Biochemist: The target is an Ada DNA repair metal-binding domain-containing protein from Hyphomicrobiales: MSKSPANLHRALDEAACWQAVQTRDKTADGQFWYGVRTTGVFCRPHCPSRPARRENVTFHATRAEAIEAGYRPCKRCKPDDERR

The starting antibody Fv, numbered sequentially along each chain, is: VH: QVQLVQSGAEVKKPGASVKVSCETSGYISDDSSSSWVRQAPGHGLEWMGWIFPYDGDTNYAQKLQGRVTMTTDTSTSTAYMELRSLRSDDTAVYYCARSLGESLNMDYWGQGTLVTVSS VL: DIQMTQSPSSVSASVGDRVTITCRASQGINFFLAWFQHKPGKAPKLLIYAADTLESGVPSRFSGSGSGTDFTLTISSLQPEDFATYYCQQTNIDSGTFGQGTRLEIK

Structural biologist: All structures and binding effects here are computed predictions, not measurements.

Biochemist: Is binding preserved with heavy-chain Tyr54Arg + Leu104Phe?

Structural biologist: No, predicted binding is reduced. In the parent, Tyr54 in CDR-H2 rests against target Lys75, and Leu104 in CDR-H3 against target Arg72. Arginine might repel the lysine, but this design has no reliable pose and the mutations can't be separated.

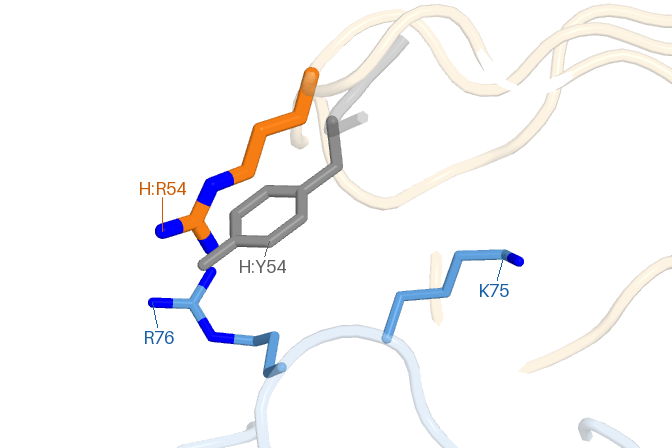
Heavy-chain Tyr54Arg near target Lys75 and Arg76, overlaid on the parent's pose, with the old side chain gray, the new orange and target residues blue. In every panel, a dashed line is a polar contact in that particular model; some don't hold up in repeat predictions, and the text doesn't count them.

Biochemist: How would you describe the impact of light-chain Asn30Arg?

Structural biologist: Negative, the prediction suggests. Asn30 in CDR-L1 hydrogen-bonds to the backbone of target Ala69. With arginine the pose is uncertain, so the cause is unclear.

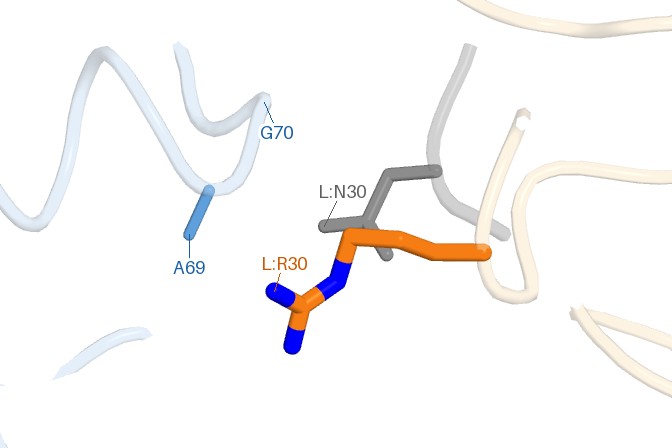
Light-chain Asn30Arg near target Ala69 and Gly70.

Biochemist: Would light-chain Phe32Ile lose grip on the target?

Structural biologist: Yes, its predicted grip loosens. This CDR-L1 ring lies against target Gly40, Gly70 and Tyr71. Glycines expose backbone that a flat ring may cover better than branched isoleucine, though the new pose is unreliable.

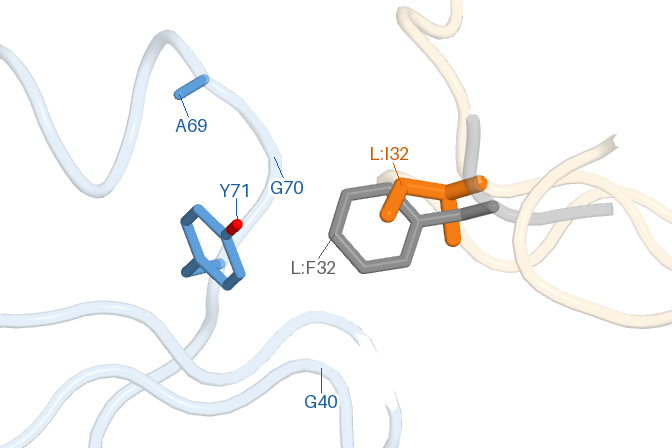
Light-chain Phe32Ile near target Gly40, Gly70 and Tyr71.

Biochemist: Does heavy-chain Asp31Tyr give better affinity than the parent has?

Structural biologist: Yes, much better predicted affinity. Asp31 in CDR-H1 only grazes target Arg76, whereas tyrosine packs against both Lys75 and Arg76. Their long, positively charged side chains probably suit an aromatic face. This design becomes the parent.

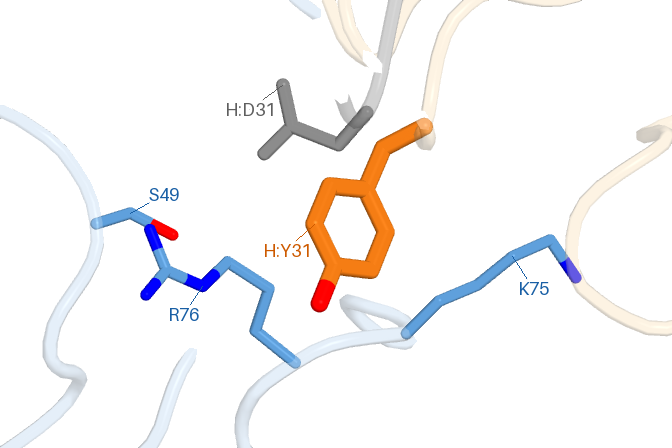
Heavy-chain Asp31Tyr near target Lys75 and Arg76.

Biochemist: On this parent, does light-chain Asn30Arg weaken binding?

Structural biologist: Yes, it is predicted to. Arginine keeps the hydrogen bond to target Ala69's backbone and adds packing there, so the contacts don't explain the loss.

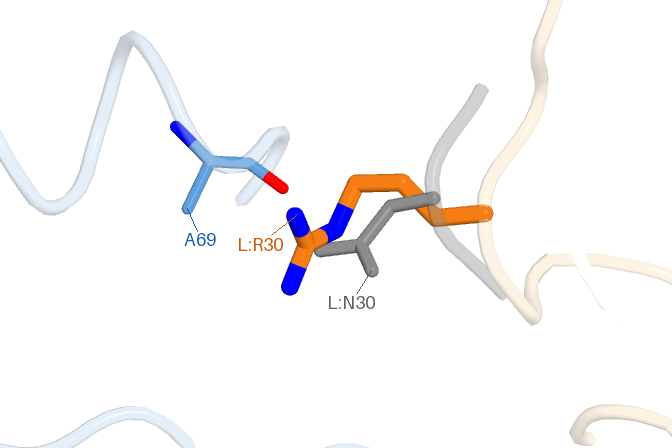
Light-chain Asn30Arg beside target Ala69.

Biochemist: Is binding preserved with heavy-chain Glu102Tyr + light-chain Asn30Trp?

Structural biologist: No, predicted binding falls sharply. Glu102 in CDR-H3 nestles against target Val41, Cys74 and Lys75, hydrogen-bonding to the lysine's backbone, while Asn30 bonds to target Ala69. Either bulky ring might crowd its site, but no dependable pose emerges.

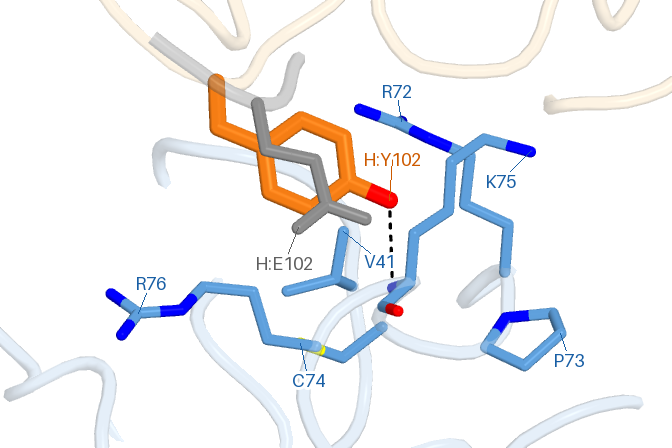
Heavy-chain Glu102Tyr near target Val41, Cys74 and Lys75.

Biochemist: What is the impact of heavy-chain Phe52Leu?

Structural biologist: Strongly negative, in the prediction. Phe52 in CDR-H2 packs against target Lys75, which leucine scarcely reaches. Heavy-chain Asp55 and Glu102 also stop packing on that lysine, suggesting that the ring holds it in place for its other partners.

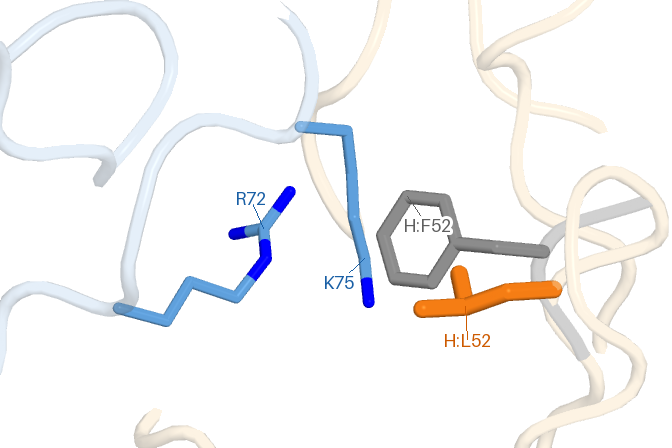
Heavy-chain Phe52Leu near target Arg72 and Lys75.

Biochemist: Would light-chain Phe31His + Phe32Asp lose grip?

Structural biologist: Yes, its modelled grip loosens greatly. In CDR-L1, Phe31 covers target Arg37 and Tyr71, and Phe32 covers Gly40, Gly70 and Tyr71. Smaller, polar replacements probably give up that nonpolar packing, although the pose is uncertain.

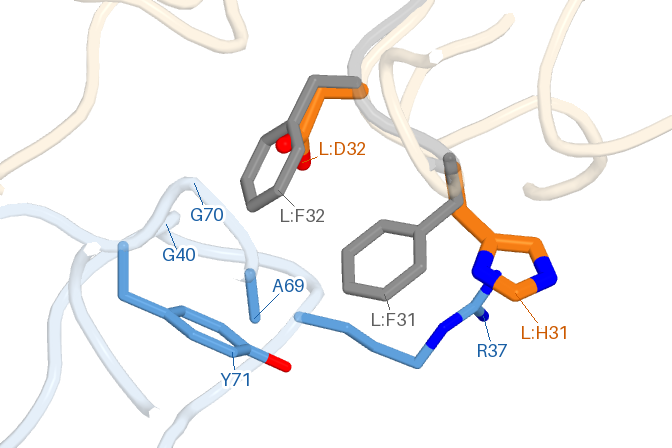
Light-chain Phe31His + Phe32Asp near target Arg37, Gly40, Gly70 and Tyr71, overlaid on the parent's pose.

Biochemist: Does light-chain Asp52Gly improve affinity?

Structural biologist: No, predicted affinity is poorer. Asp52 in CDR-L2 forms a salt bridge with target Arg37, while glycine makes no lasting contact. Light-chain Phe32 also slips off target Gly40, so the charge pair may steady nearby packing.

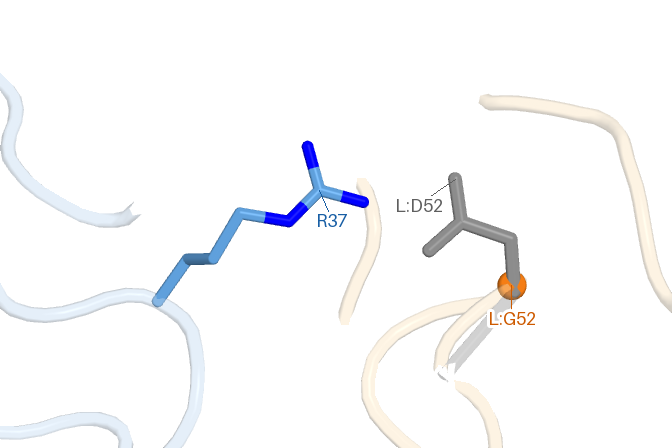
Light-chain Asp52Gly near target Arg37.

Biochemist: Does heavy-chain Asp57Ala + light-chain Asn30Phe weaken binding?

Structural biologist: Yes, severely, by prediction. Alanine cannot make the salt bridge from Asp57 in CDR-H2 to target Lys75, and phenylalanine lacks the polar side chain Asn30 offers near target Ala69. Either could matter, and the pose is unresolved.

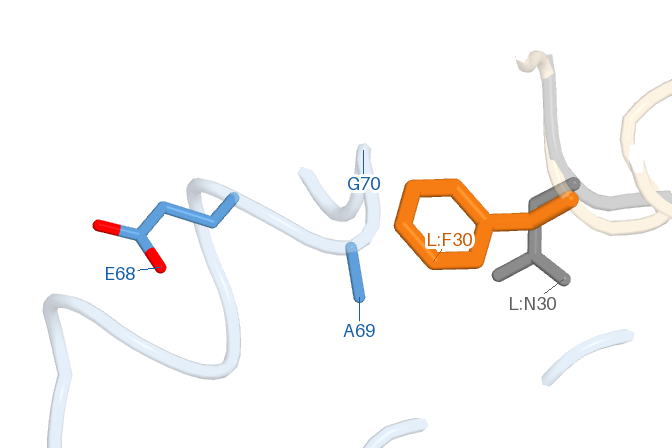
Light-chain Asn30Phe near target Glu68, Ala69 and Gly70.

Biochemist: Is binding preserved with heavy-chain Tyr31Asn + light-chain Asp52Thr?

Structural biologist: No, it is predicted to drop. Asparagine gives up tyrosine's packing on target Lys75 and Arg76, only brushing the latter. Threonine loses the salt bridge to target Arg37 and hardly touches it. Heavy-chain Asp30 gains a salt bridge to Arg76, apparently too little compensation.

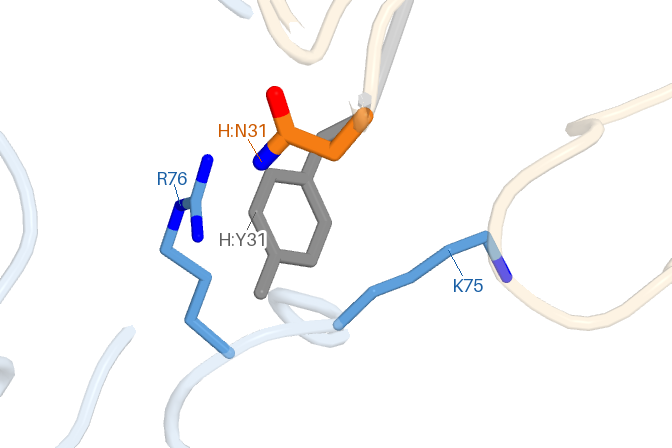
Heavy-chain Tyr31Asn near target Lys75 and Arg76.

Biochemist: How would you describe the impact of heavy-chain Tyr31Arg + light-chain Tyr49Arg?

Structural biologist: Very negative, as computed. Tyr31 lies against target Lys75 and Arg76, and Tyr49, a framework residue, against target Thr38. Trading both rings for positive charges plausibly repels this basic surface, but no trustworthy pose confirms that.

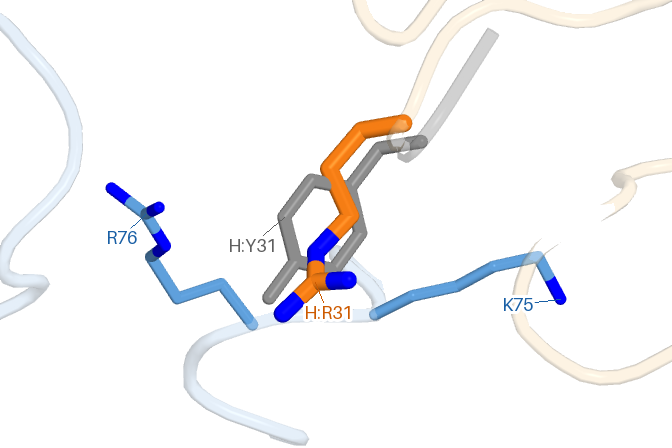
Heavy-chain Tyr31Arg near target Lys75 and Arg76.

Biochemist: Would heavy-chain Ser103Thr + light-chain Phe31Trp lose grip?

Structural biologist: Yes, its expected grip loosens. Position 103 in CDR-H3 still meets target Thr39, and tryptophan still covers target Arg37 and Tyr71. Heavy-chain Glu102 even gains a backbone hydrogen bond to target Arg72. However, heavy-chain Asn105 loses its bond to target Thr38's backbone, and light-chain Phe32 leaves target Gly40. The extra bulk may displace neighbours.

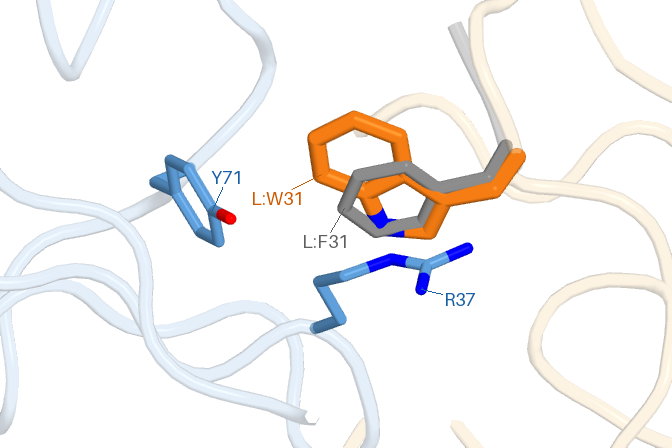
Light-chain Phe31Trp near target Arg37 and Tyr71.

Biochemist: Does light-chain Ala50Arg give better affinity?

Structural biologist: No, far poorer predicted affinity. Ala50 in CDR-L2 sits against target Arg37 and hydrogen-bonds to it through the backbone. Another arginine there probably brings crowding and repulsion, though its placement is uncertain.

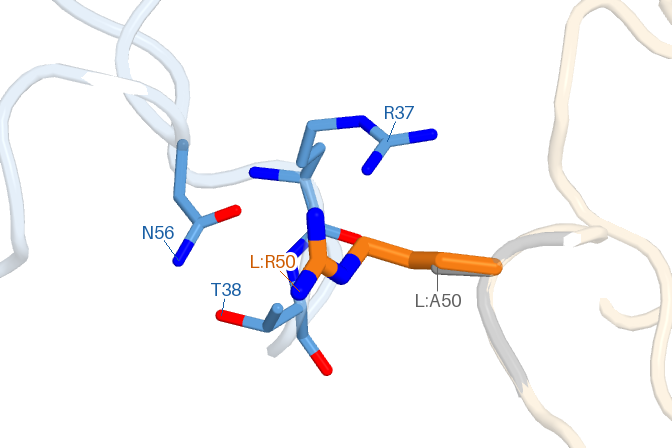
Light-chain Ala50Arg near target Arg37 and Thr38, overlaid on the parent's pose.

Biochemist: Does heavy-chain Asp57Glu + Glu102Gln weaken binding?

Structural biologist: No, it strengthens predicted binding. The longer Glu57 keeps the salt bridge to target Lys75. Gln102 stops packing on Lys75 but still bonds to its backbone, still touches target Val41 and Cys74, and adds a backbone hydrogen bond to target Arg72.

In CDR-L3, light-chain Asn92 now bonds to the backbones of target Gly40 and Gly70 and replaces light-chain Ile93 against Arg72. A neutral amide may suit position 102, which had no salt bridge to lose, but neither mutation can be credited alone. Both carry forward into the new parent.

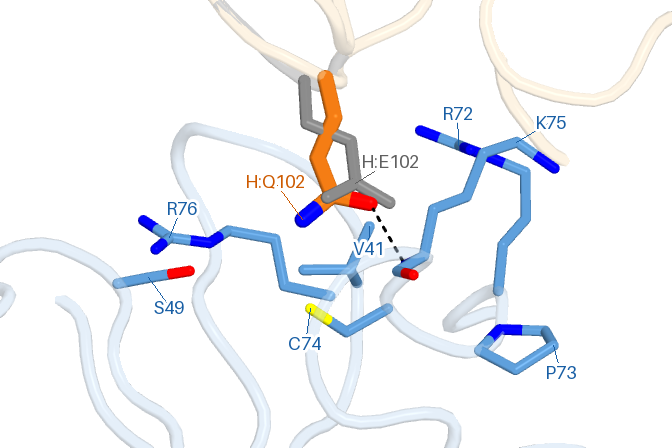
Heavy-chain Glu102Gln near target Val41, Arg72, Cys74 and Lys75.

Biochemist: Is binding preserved with light-chain Asn30Arg + Ile93Gly?

Structural biologist: No, modelled binding is reduced. Arg30 touches target Ala69 without the hydrogen bond. Ile93 in CDR-L3 packs against target Gly70, whereas glycine only skims Gly70 and Arg72. Light-chain Asn92 loses both bonds to the target's backbone, and light-chain Phe32 leaves target Gly40, so the whole patch seems to loosen.

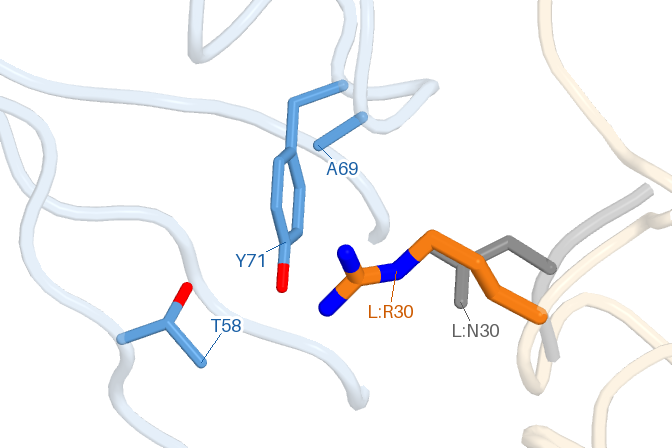
Light-chain Asn30Arg near target Ala69 and Tyr71.

Biochemist: What is the impact of heavy-chain Tyr54Ile + Asp107Ala?

Structural biologist: Positive, according to the prediction. Isoleucine packs against target Lys75 as tyrosine does, so a ring seems unnecessary there. Position 107 in CDR-H3 makes no stable target contact with either side chain. The contacts don't explain the gain or assign it to one mutation, and both are kept.

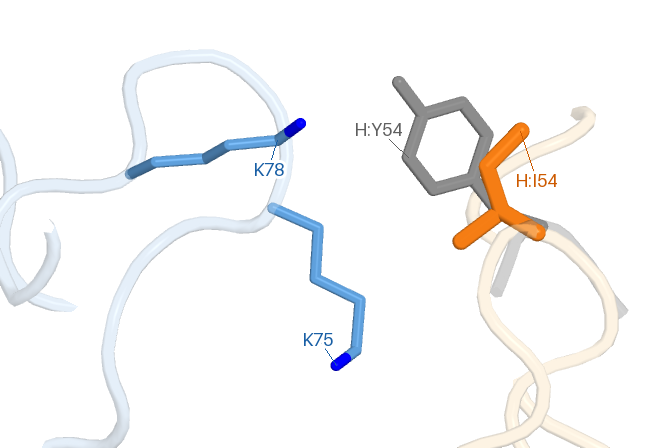
Heavy-chain Tyr54Ile near target Lys75 and Lys78.

Biochemist: Which design is best overall?

Structural biologist: The one with heavy-chain Asp31Tyr + Tyr54Ile + Asp57Glu + Glu102Gln + Asp107Ala and an unchanged light chain. It is predicted to bind far better than the starting design, with a confidently modelled interface.

Its sequence is: VH: QVQLVQSGAEVKKPGASVKVSCETSGYISDYSSSSWVRQAPGHGLEWMGWIFPIDGETNYAQKLQGRVTMTTDTSTSTAYMELRSLRSDDTAVYYCARSLGQSLNMAYWGQGTLVTVSS VL: DIQMTQSPSSVSASVGDRVTITCRASQGINFFLAWFQHKPGKAPKLLIYAADTLESGVPSRFSGSGSGTDFTLTISSLQPEDFATYYCQQTNIDSGTFGQGTRLEIK

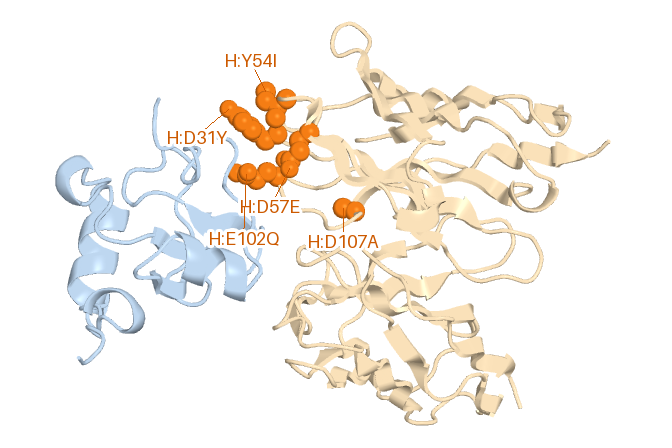
The final complex, with the target pale blue, the binder pale orange and side chains that differ from the start as orange spheres.

Biochemist: What does this target want from a binder?

Structural biologist: The predictions favor surrounding target Lys75 with heavy-chain side chains: aromatic rings at 31 and 52, nonpolar packing at 54, and acids at 55 and 57. The ring at 31 also covers target Arg76. In CDR-H3, they favor glutamine at 102, seen only together with Glu57, alongside Ser103, Leu104 and Asn105 against target Thr39, Arg72 and Thr38, respectively.

On the light chain, they favor phenylalanines at 31 and 32 over the patch around target Tyr71, with a small residue at 50 and an acid at 52 for target Arg37. Asparagines at 30 and 92 bond to the target's backbone, supported by Ile93 against target Gly70.

Avoid adding arginine against this basic surface, since every design that does so has weaker predicted binding. The predictions also disfavor stripping the rings from heavy-chain 31 and 52 or light-chain 32, and removing the acids facing target Arg37 and Lys75. Extra bulk at light-chain 30 and 31 or heavy-chain 102 and 103 looks unfavorable too, though that evidence comes mostly from paired mutations.